# Designing a minibinder against an RpiR family regulator

The target is an RpiR family transcriptional regulator from Erysipelotrichales.

Target sequence: MKIMNNEIIIKIKSLFPDLTKSEKRVALYVNEHFHQIIYLSIGDLASQCEVGETTILRFCKHLGFSGYYEFKQQAILQIEKDGQQNTGHQNKTLGNIHTMVQETTQLLDDNKLTETAQIIIHSQTIYVFGSGFSGLTAKAVQMRLTSFGYKCIVADDKYLQVLAANVMGSEDVALGLSISGENSSTIESIDLAKRNGAKVIAITNHEESSLARLGDIVLLTAGKEMGREGSTLVTEMSQFIILEMLFEKLHELDKEKIEDMNYKVSYYIRGE

Starting binder: MTIDEILEMARKALLENNRKGFIKALVELIIYMVENPDSNPKEREALIELLEVLKAMFRMVFGGNFLDDDDDDDDDDDD

A model of the two together, with the target as the first chain:
């Protein structure tokens, strides 16, 4: 269960520096055995912590409770509240998703989106660089940009990335997709494209990354990169959110081109 | 299914270009939301956000709305 939703544990942690040595022993025991303390009398808890009962009372009063009884009642209520959220691993993932959505939308300002869209609108060809999952994203970007009438090429493996970087020039855009911002083939190829005069738009989770340092514009994704204990999709979701917002901006700023392309495609598909 | 399992199903479907597999992940999320109606408001908000993001990913990768029947199977025939 997540300790950040436990109001008693949060208060304990905030007060910890101001507690006496004996009170700190109580705080550590309560933090470690929170679900067990509701079954302990004040004497039992004092014995477990190797302190006197007066120390337990002072600890409770420091937390703002009138005594141990009130402390236990509030601990019981907190445990019931935690039980309603009782899939702690799922709660961590849902929390990460919510934070990712909030941070992605709050960090990406309209001025950056407009500037990014204008670079794309005025380019000859957009080359989308990405490997692994970002290679998948690159293919999705190619489909959408092509449907808007832009020339877009995917470079999703090292060989294609080197080829693309060598043919690009000052009329072209390199759109670099890397959550870590440290994918070596993507970084090396975009560095080459930049040396050949291309504008670089970087989409990455890390502002201080190698990819971000190459970007003429950097769009930051959000979300914790989870290790073995959680899903890795959350930061990729942030990447998709940014791209959808960019596509919406393009549709807003280049509406006539996009609508003309839609008309042409519809006419052809209908066989008229 | 847990949320993590649903997310891994969705991720795998994306990597495999498996449209039907991604739809299954969306359906499993909807089932999860129906089976857990007592979620607190913050969890419910996050579930709605997740659903909307997965729908957006579906549109970007596979095109269209997942409720719009694209077509049949992709396996008509082969040589």
């Amino acid at each position: 269960m997540k300790i950040m939703n436990n109001e008693i544990i949060i208060k304990i942690k905030s007060l910890f520096p101001d507690l006496t040595k004996s009170e700190k022993r109580v705080a550590l025991y309560v933090n470690e055995h929170f679900h067990q303390i509701i079954y302990l009398s004040i004497g039992d808890l004092a014995s477990q912590c190797e302190v006197g009962e007066t120390t337990i009372l002072r600890f409770c009063k420091h937390l703002g409770f009138s005594g141990y009884y009130e402390f236990k009642q509030q601990a019981i209520l907190q445990i019931e509240k935690d039980g309603q959220q009782n899939t702690g691993h799922q709660n961590k993932t849902l929390g990460n998703i919510h934070t990712m959505v909030q941070e992605t939308t709050q960090l990406l300002d309209d001025n950056k989106l407009t500037e990014t869209a204008q670079i794309i609108i005025h380019s000859q060809t957009i080359y989308v660089f990405g490997s692994g999952f970002s290679g998948l994203t690159a293919k999705a970007v190619q489909m959408r940009l092509t449907s808007f009438g832009y020339k877009c090429i995917v470079a999703d493996d090292k060989y294609l990335q080197v080829l693309a970087a060598n043919v690009m020039g000052s009329e072209d855009v390199a759109l670099g997709l890397s959550i870590s911002g440290e994918n070596s083939s993507t970084i090396e190829s975009i560095d080459l494209a930049k040396r050949n005069g291309a504008k670089v738009i970087a989409i990455t989770n890390h502002e201080e990354s190698s990819l971000a340092r190459l970007g003429d514009i950097v769009l930051l994704t959000a979300g914790k990169e989870m290790g073995r204990e959680g899903s890795t999709l959350v930061t990729e979701m942030s990447q998709f959110i940014i791209l959808e917002m960019l596509f919406e901006k393009l549709h807003e700023l280049d509406k006539e081109k996009i609508e003309d392309m839609n008309y042409k495609v519809s006419y052809y598909i209908r066989g008229e | 299914m847990t949320i993590d399992e649903i997310l891994e199903m969705a991720r795998k479907a994306l990597l495999e270009n498996n449209r039907k597999g991604f739809i299954k992940a969306l359906v499993e999320l909807i089932i999860y939301m129906v089976e857990n109606p007592d979620s607190n408001p913050k969890e419910r908000e996050a579930l709605i956000e997740l659903l909307e993001v997965l729908k957006a990913m579906f549109r970007m990768v596979f095109g269209g709305n997942f409720l719009d029947d694209d077509d049949d199977d992709d396996d008509d025939d082969d040589d």

All structures and binding changes here are computational predictions, not measurements.

## Y32D, R59Y and M60W

What happens if the starting binder, our first reference, takes these mutations?

Prediction: It binds far more weakly. In the reference, Tyr32 rests on the target's Gln90, Arg59 has no stable partner, and Met60 nestles among target Ala140, Phe240, Glu244 and Phe247. Tryptophan may crowd that site, but the mutant cannot be placed reliably, so the cause stays open.

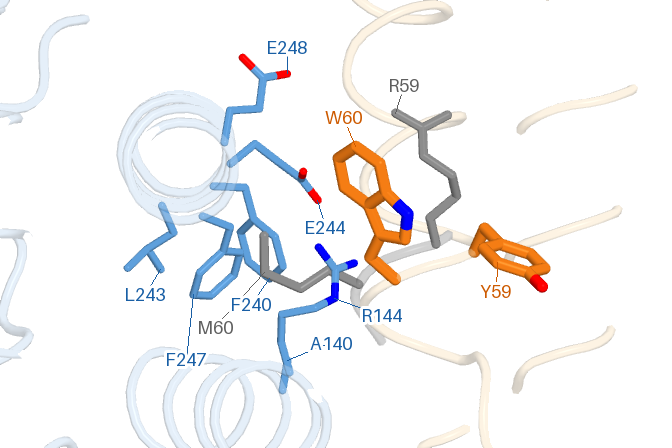
M60W and R59Y overlaid on the reference pose near target Arg144, Phe240 and Phe247, with old side chains gray, new ones orange and target residues blue. Here and below, any dashes link polar atoms that lie close in one sampled model; a bond that most other predictions lack is treated as absent in the text.

## L54E and R59Y

How does glutamate in the binder's third helix fare alongside Tyr59?

Prediction: The calculation strongly disfavors the pair. No dependable pose emerges. Leu54 normally lies against target Met237, where burying a charge would probably be costly, though R59Y may contribute.

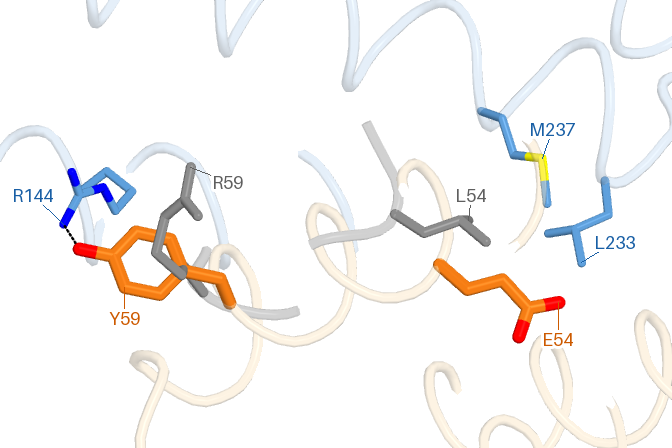
L54E and R59Y near target Arg144, Leu233 and Met237.

## L7K, R11K and V61A

What about lysines in the first helix and a smaller residue at 61?

Prediction: Binding is greatly diminished, and the complex is uncertain. Binder Leu7 and Val61 normally cover target Leu233 and Phe240, while Arg11 lies across Phe133 and Leu233 and forms a salt bridge with Glu236. Lysine keeps arginine's charge but lacks its flat guanidinium group. Any of these mutations could be responsible.

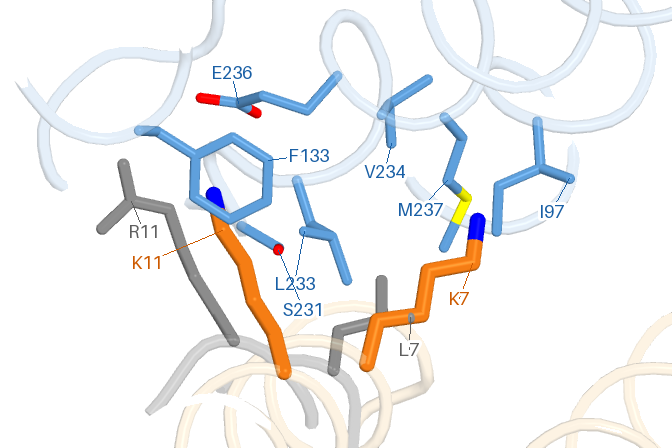
R11K and L7K overlaid on the reference pose near target Phe133, Leu233 and Glu236.

## L15M and E43D

What do two conservative mutations do?

Prediction: This design binds much more tightly and becomes the reference. Met15, like leucine, touches target Phe133. Glu43 hydrogen-bonded to target Asn91 and touched Leu94; the shorter Asp43 keeps Leu94, adds His89 and bonds to the backbone of Gln90 and Asn91. Binder Asn40 and Lys42 also bond to this loop. Better loop anchoring plausibly explains the gain, although neither mutation is tested alone.

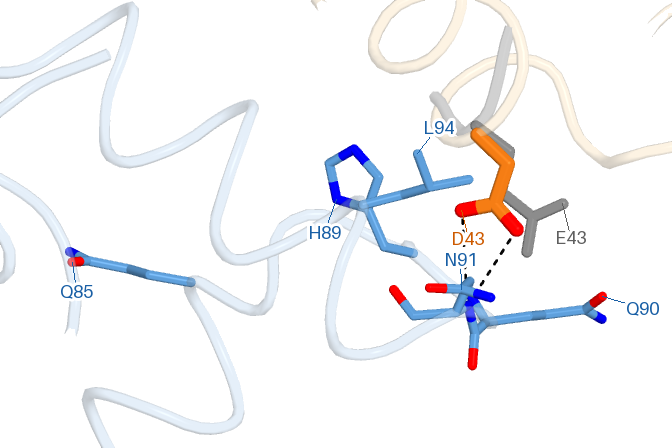
E43D beside target His89, Gln90, Asn91 and Leu94.

## L14F, M15I and E45R

Suppose we reshape the first helix's hydrophobic face and reverse a charge?

Prediction: The combination sharply diminishes binding. Binder Phe14 adds target Phe240 to its contacts, Ile15 adds Leu136, and position 45 still only grazes His98. However, binder Val61 loses Phe240, and Arg59 approaches the like-charged target Arg144 while pairing with Glu244. The added bulk may displace the third helix.

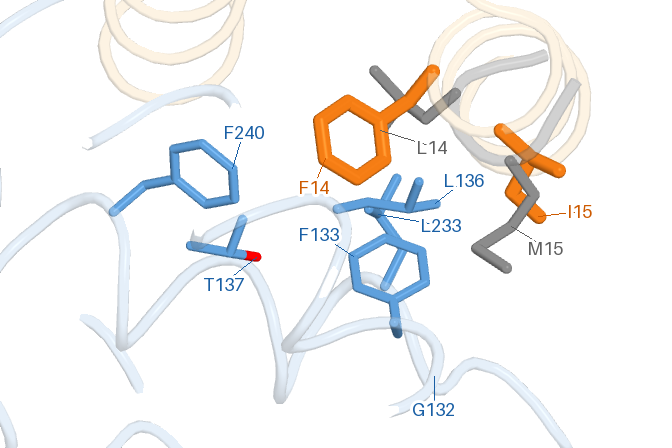
L14F and M15I near target Phe133, Leu136 and Phe240.

## N17Q, K42G and A56L

What follows from lengthening two side chains and removing another?

Prediction: Binding is boosted, and this becomes the reference. Binder Ala56 had no stable contact, whereas Leu56 reaches target Phe240, Ile241 and Glu244. Gly42 gives up lysine's packing but keeps the backbone hydrogen bond to target His89, and Gln17 brushes Leu136. The added hydrophobic coverage is a plausible, unproven source of the gain.

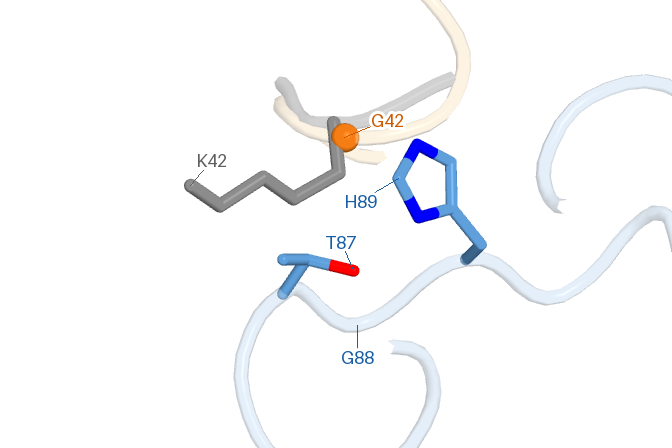
K42G beside target Thr87, Gly88 and His89.

## L7F and M57F

How does the interface respond to a pair of phenylalanines?

Prediction: The design binds far more weakly. Binder Leu7 sat on target Ser231 and Leu233; Phe7 leaves Ser231 and spreads to Thr93, Ile97 and Met237. Phe57 adds Glu236 to methionine's contacts. Meanwhile, binder Arg11 loses Phe133 and its hydrogen bond to Thr232, suggesting that the rings disturb neighboring interactions.

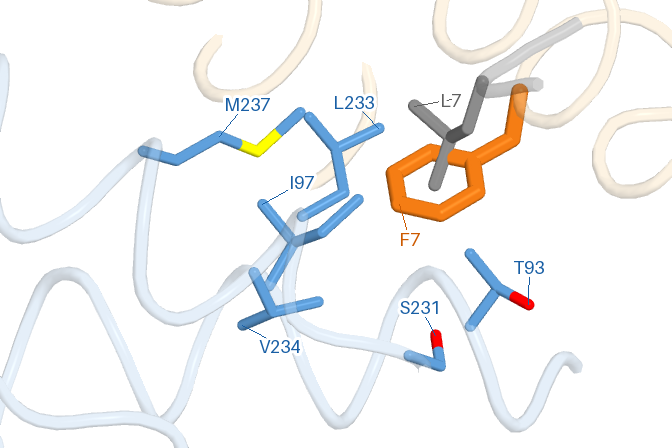
L7F among target Thr93, Ile97, Leu233 and Met237.

## L14A, E45A and M60Q

What if two positions shrink and Met60 turns polar?

Prediction: The calculation disfavors this design. Binder Ala14 still touches target Phe133, and Ala45 loses only a marginal contact. Gln60 hydrogen-bonds to Glu244 and the Phe240 backbone but abandons Ala140 and Phe247. Those bonds may not repay the lost nonpolar packing.

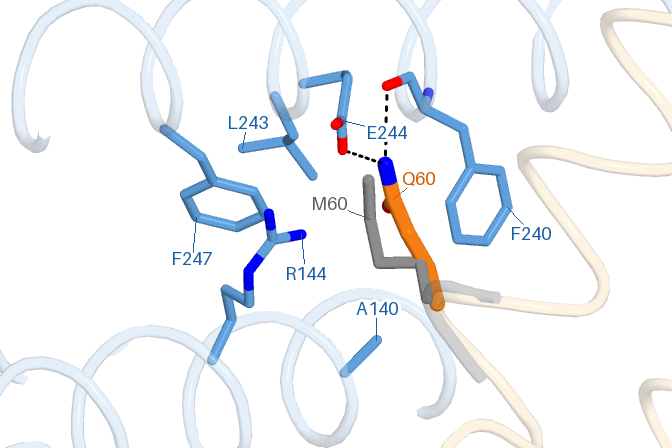
M60Q near target Ala140, Phe240, Glu244 and Phe247.

## L47I and D72E

Do an isomer swap and a longer acid in the tail matter?

Prediction: Binding is essentially unchanged, so the reference stays. Binder Ile47 meets target Leu94 as leucine did, and neither acid at 72 engages the target consistently.

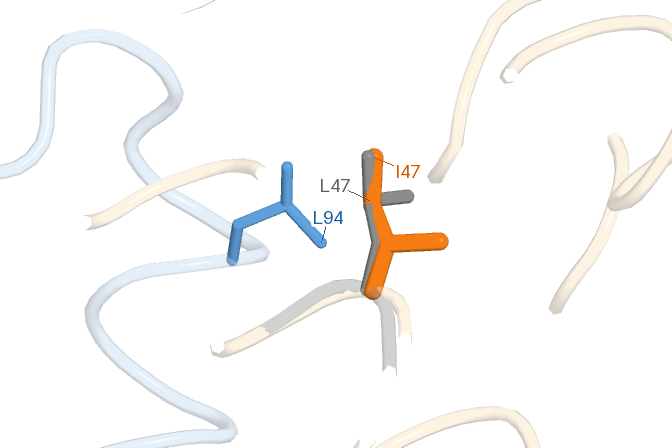
L47I beside target Leu94.

## E45A and L47F

And an aromatic ring at 47, with alanine at 45?

Prediction: The calculation is about indifferent, and the reference is kept. Binder Phe47 only skims target Leu94, while Ala45 meets Glu80. New contacts elsewhere, including binder Glu52 with target Lys72, bring no net benefit. Both positions appear tolerant.

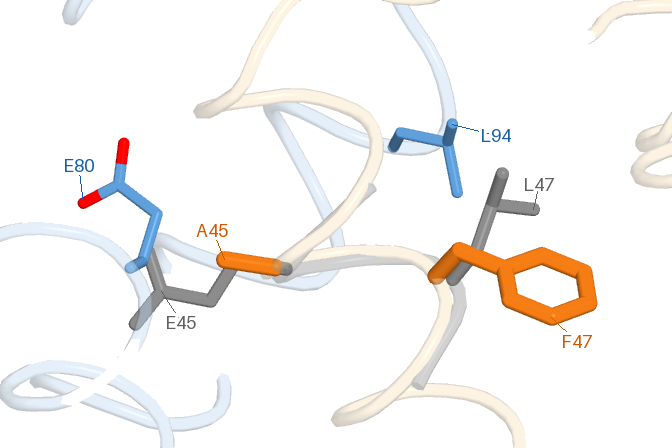
E45A and L47F near target Glu80 and Leu94, with the old binder overlaid on the new pose.

## L7F and L14M

How does Phe7 behave with a different partner?

Prediction: This pair diminishes binding. Binder Phe7 again spreads toward target Thr93 and Ile97, and Met14 adds Leu136. Once more, binder Arg11 loses Phe133 and Thr232. The repetition points to Phe7 unsettling the arginine, without proving it.

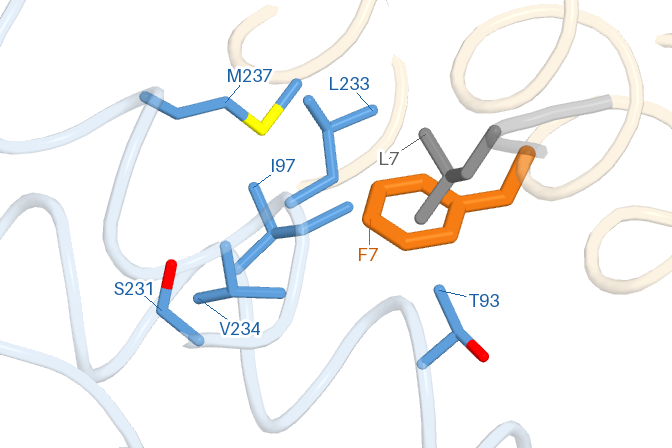
L7F near target Thr93, Ile97, Leu233 and Val234.

## I3V, M15L and G42A

What comes of three modest substitutions?

Prediction: The design binds about as tightly as the reference, which remains. Binder Val3 retains target Thr93 and Leu94, Leu15 keeps Phe133 but loses Gly132, and Ala42 preserves the backbone bond to His89. Since leucine returns to 15 without evident cost, E43D probably drove the earlier large gain.

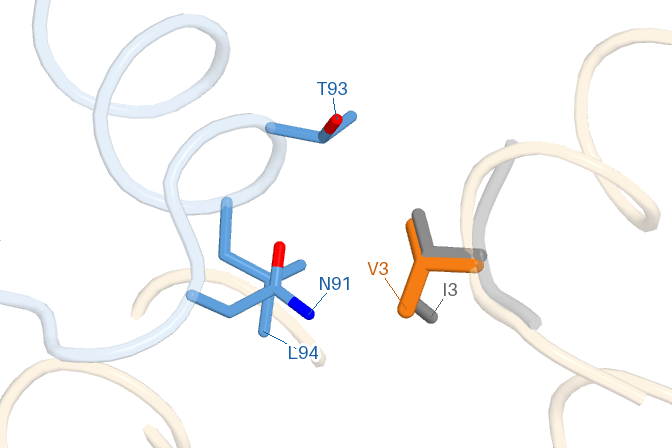
I3V near target Asn91, Thr93 and Leu94.

## M15I, E45Y and L50K

What happens with lysine at 50, accompanied by Ile15 and Tyr45?

Prediction: The calculation heavily disfavors them and finds no trustworthy pose. Binder Leu50 ordinarily covers target Ile97 and Met237, a greasy surface ill suited to charge. Ile15 is also suspect, having appeared in another weakened design.

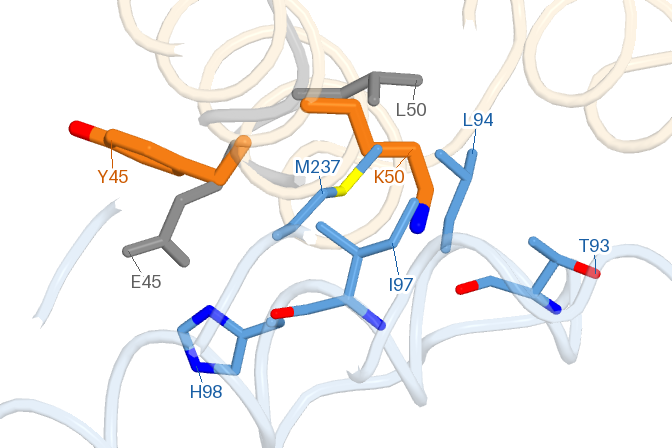
L50K and E45Y overlaid on the reference pose near target Ile97, His98 and Met237.

## L7I and D43Y

Where do a branched residue at 7 and tyrosine at 43 lead?

Prediction: The design binds more weakly. Binder Tyr43 touches target Thr87 and Leu94 but forfeits aspartate's backbone hydrogen bonds. Ile7 keeps Leu233 but loses Ser231, and binder Ile3 leaves Thr93 and Leu94. Either mutation could be loosening the fit.

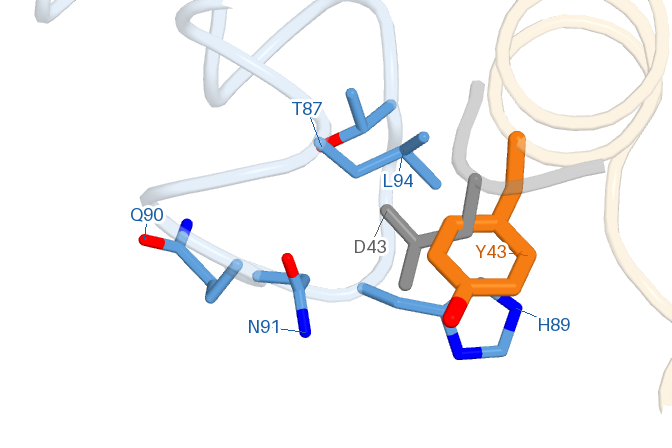
D43Y near target Thr87, Gln90, Asn91 and Leu94.

## Y32Q, D43S and E49N

What if all three positions take neutral, polar residues?

Prediction: Binding drops steeply. Binder Ser43 merely brushes the target loop, without aspartate's hydrogen bonds. Asn49 still bonds to target His98 but no longer packs against it, and Gln32 loses a faint touch on Asn91. The missing loop anchor is a likely contributor.

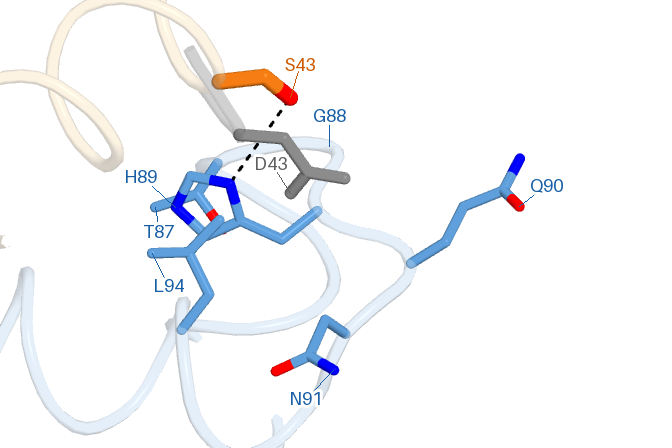
D43S beside the target loop from Thr87 to Asn91, with Leu94 nearby.

## D43G and V53Y

How does removing one side chain combine with enlarging another?

Prediction: This design is strongly disfavored. Binder Gly43 loses the loop bonds and scarcely reaches target Leu94. Tyr53 adds Val101 to valine's contacts with Met237 and Ile241, while binder Glu49 loses its packing on His98 and Val101. Both lost anchoring and crowding may matter.

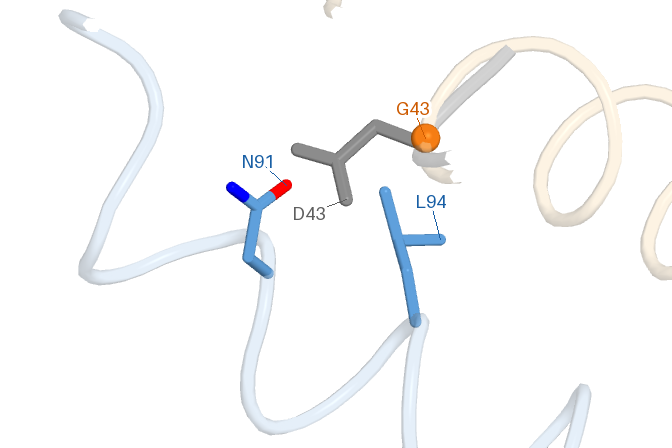
D43G near target Asn91 and Leu94, with the old binder overlaid on the new pose.

## R11Y, Q17R and V53F

What if arginine leaves 11 and appears at 17, alongside Phe53?

Prediction: Binding is much weaker. Binder Tyr11 still covers target Phe133 and Leu233 but loses the Glu236 salt bridge and Thr232 hydrogen bond. Arg17 approaches the positive target Lys139, and Phe53 trades Ile241 for Phe240. Poorer charge matching probably contributes.

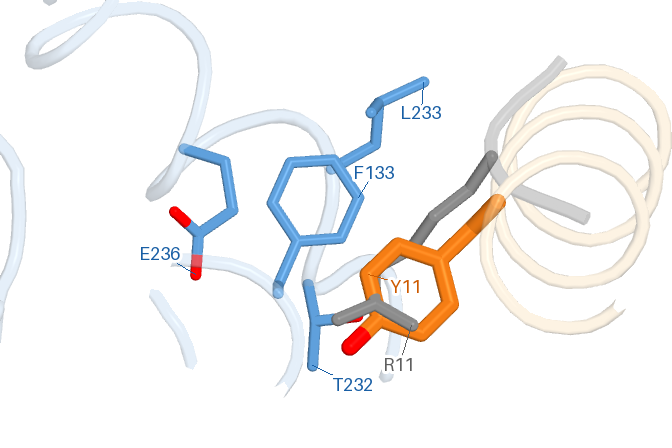
R11Y among target Phe133, Thr232, Leu233 and Glu236.

## What the predictions favor

The best design carries L15M, N17Q, K42G, E43D and A56L. It is predicted to bind far more tightly than the starting binder, with a confidently modelled interface.

Final binder: MTIDEILEMARKALMEQNRKGFIKALVELIIYMVENPDSNPGDREALIELLEVLKLMFRMVFGGNFLDDDDDDDDDDDD

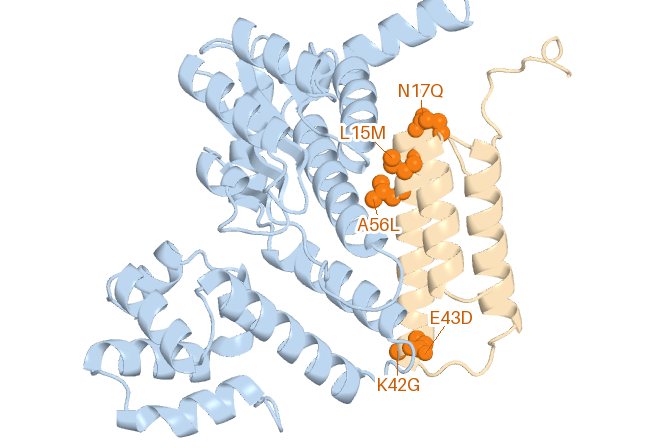
The final complex, with the target pale blue, the binder pale orange and mutated side chains as orange spheres.

The predictions favor nonpolar, nonaromatic side chains along the binder's third helix. Leu50, Val53, Leu56, Met57, Met60 and Val61 cover the target surface running from Ile97 through Met237 and Phe240 to Phe247. On the first helix, Leu7 suits target Leu233, and Leu14 and Met15 suit Phe133.

Polar anchors complete the fit: binder Asp43 bonds to the backbone of target Gln90 and Asn91, Arg11 pairs with Glu236, and Glu49 bonds to His98. Binder positions 3, 15, 42, 45, 47 and 72 accept some variation.

Most mutations come in groups, so individual blame is tentative. Still, the calculations argue against replacing Asp43 or Arg11, placing charges at 7, 50 or 54, and introducing aromatic rings at 7, 14, 53, 57 or 60, even where those rings add contacts.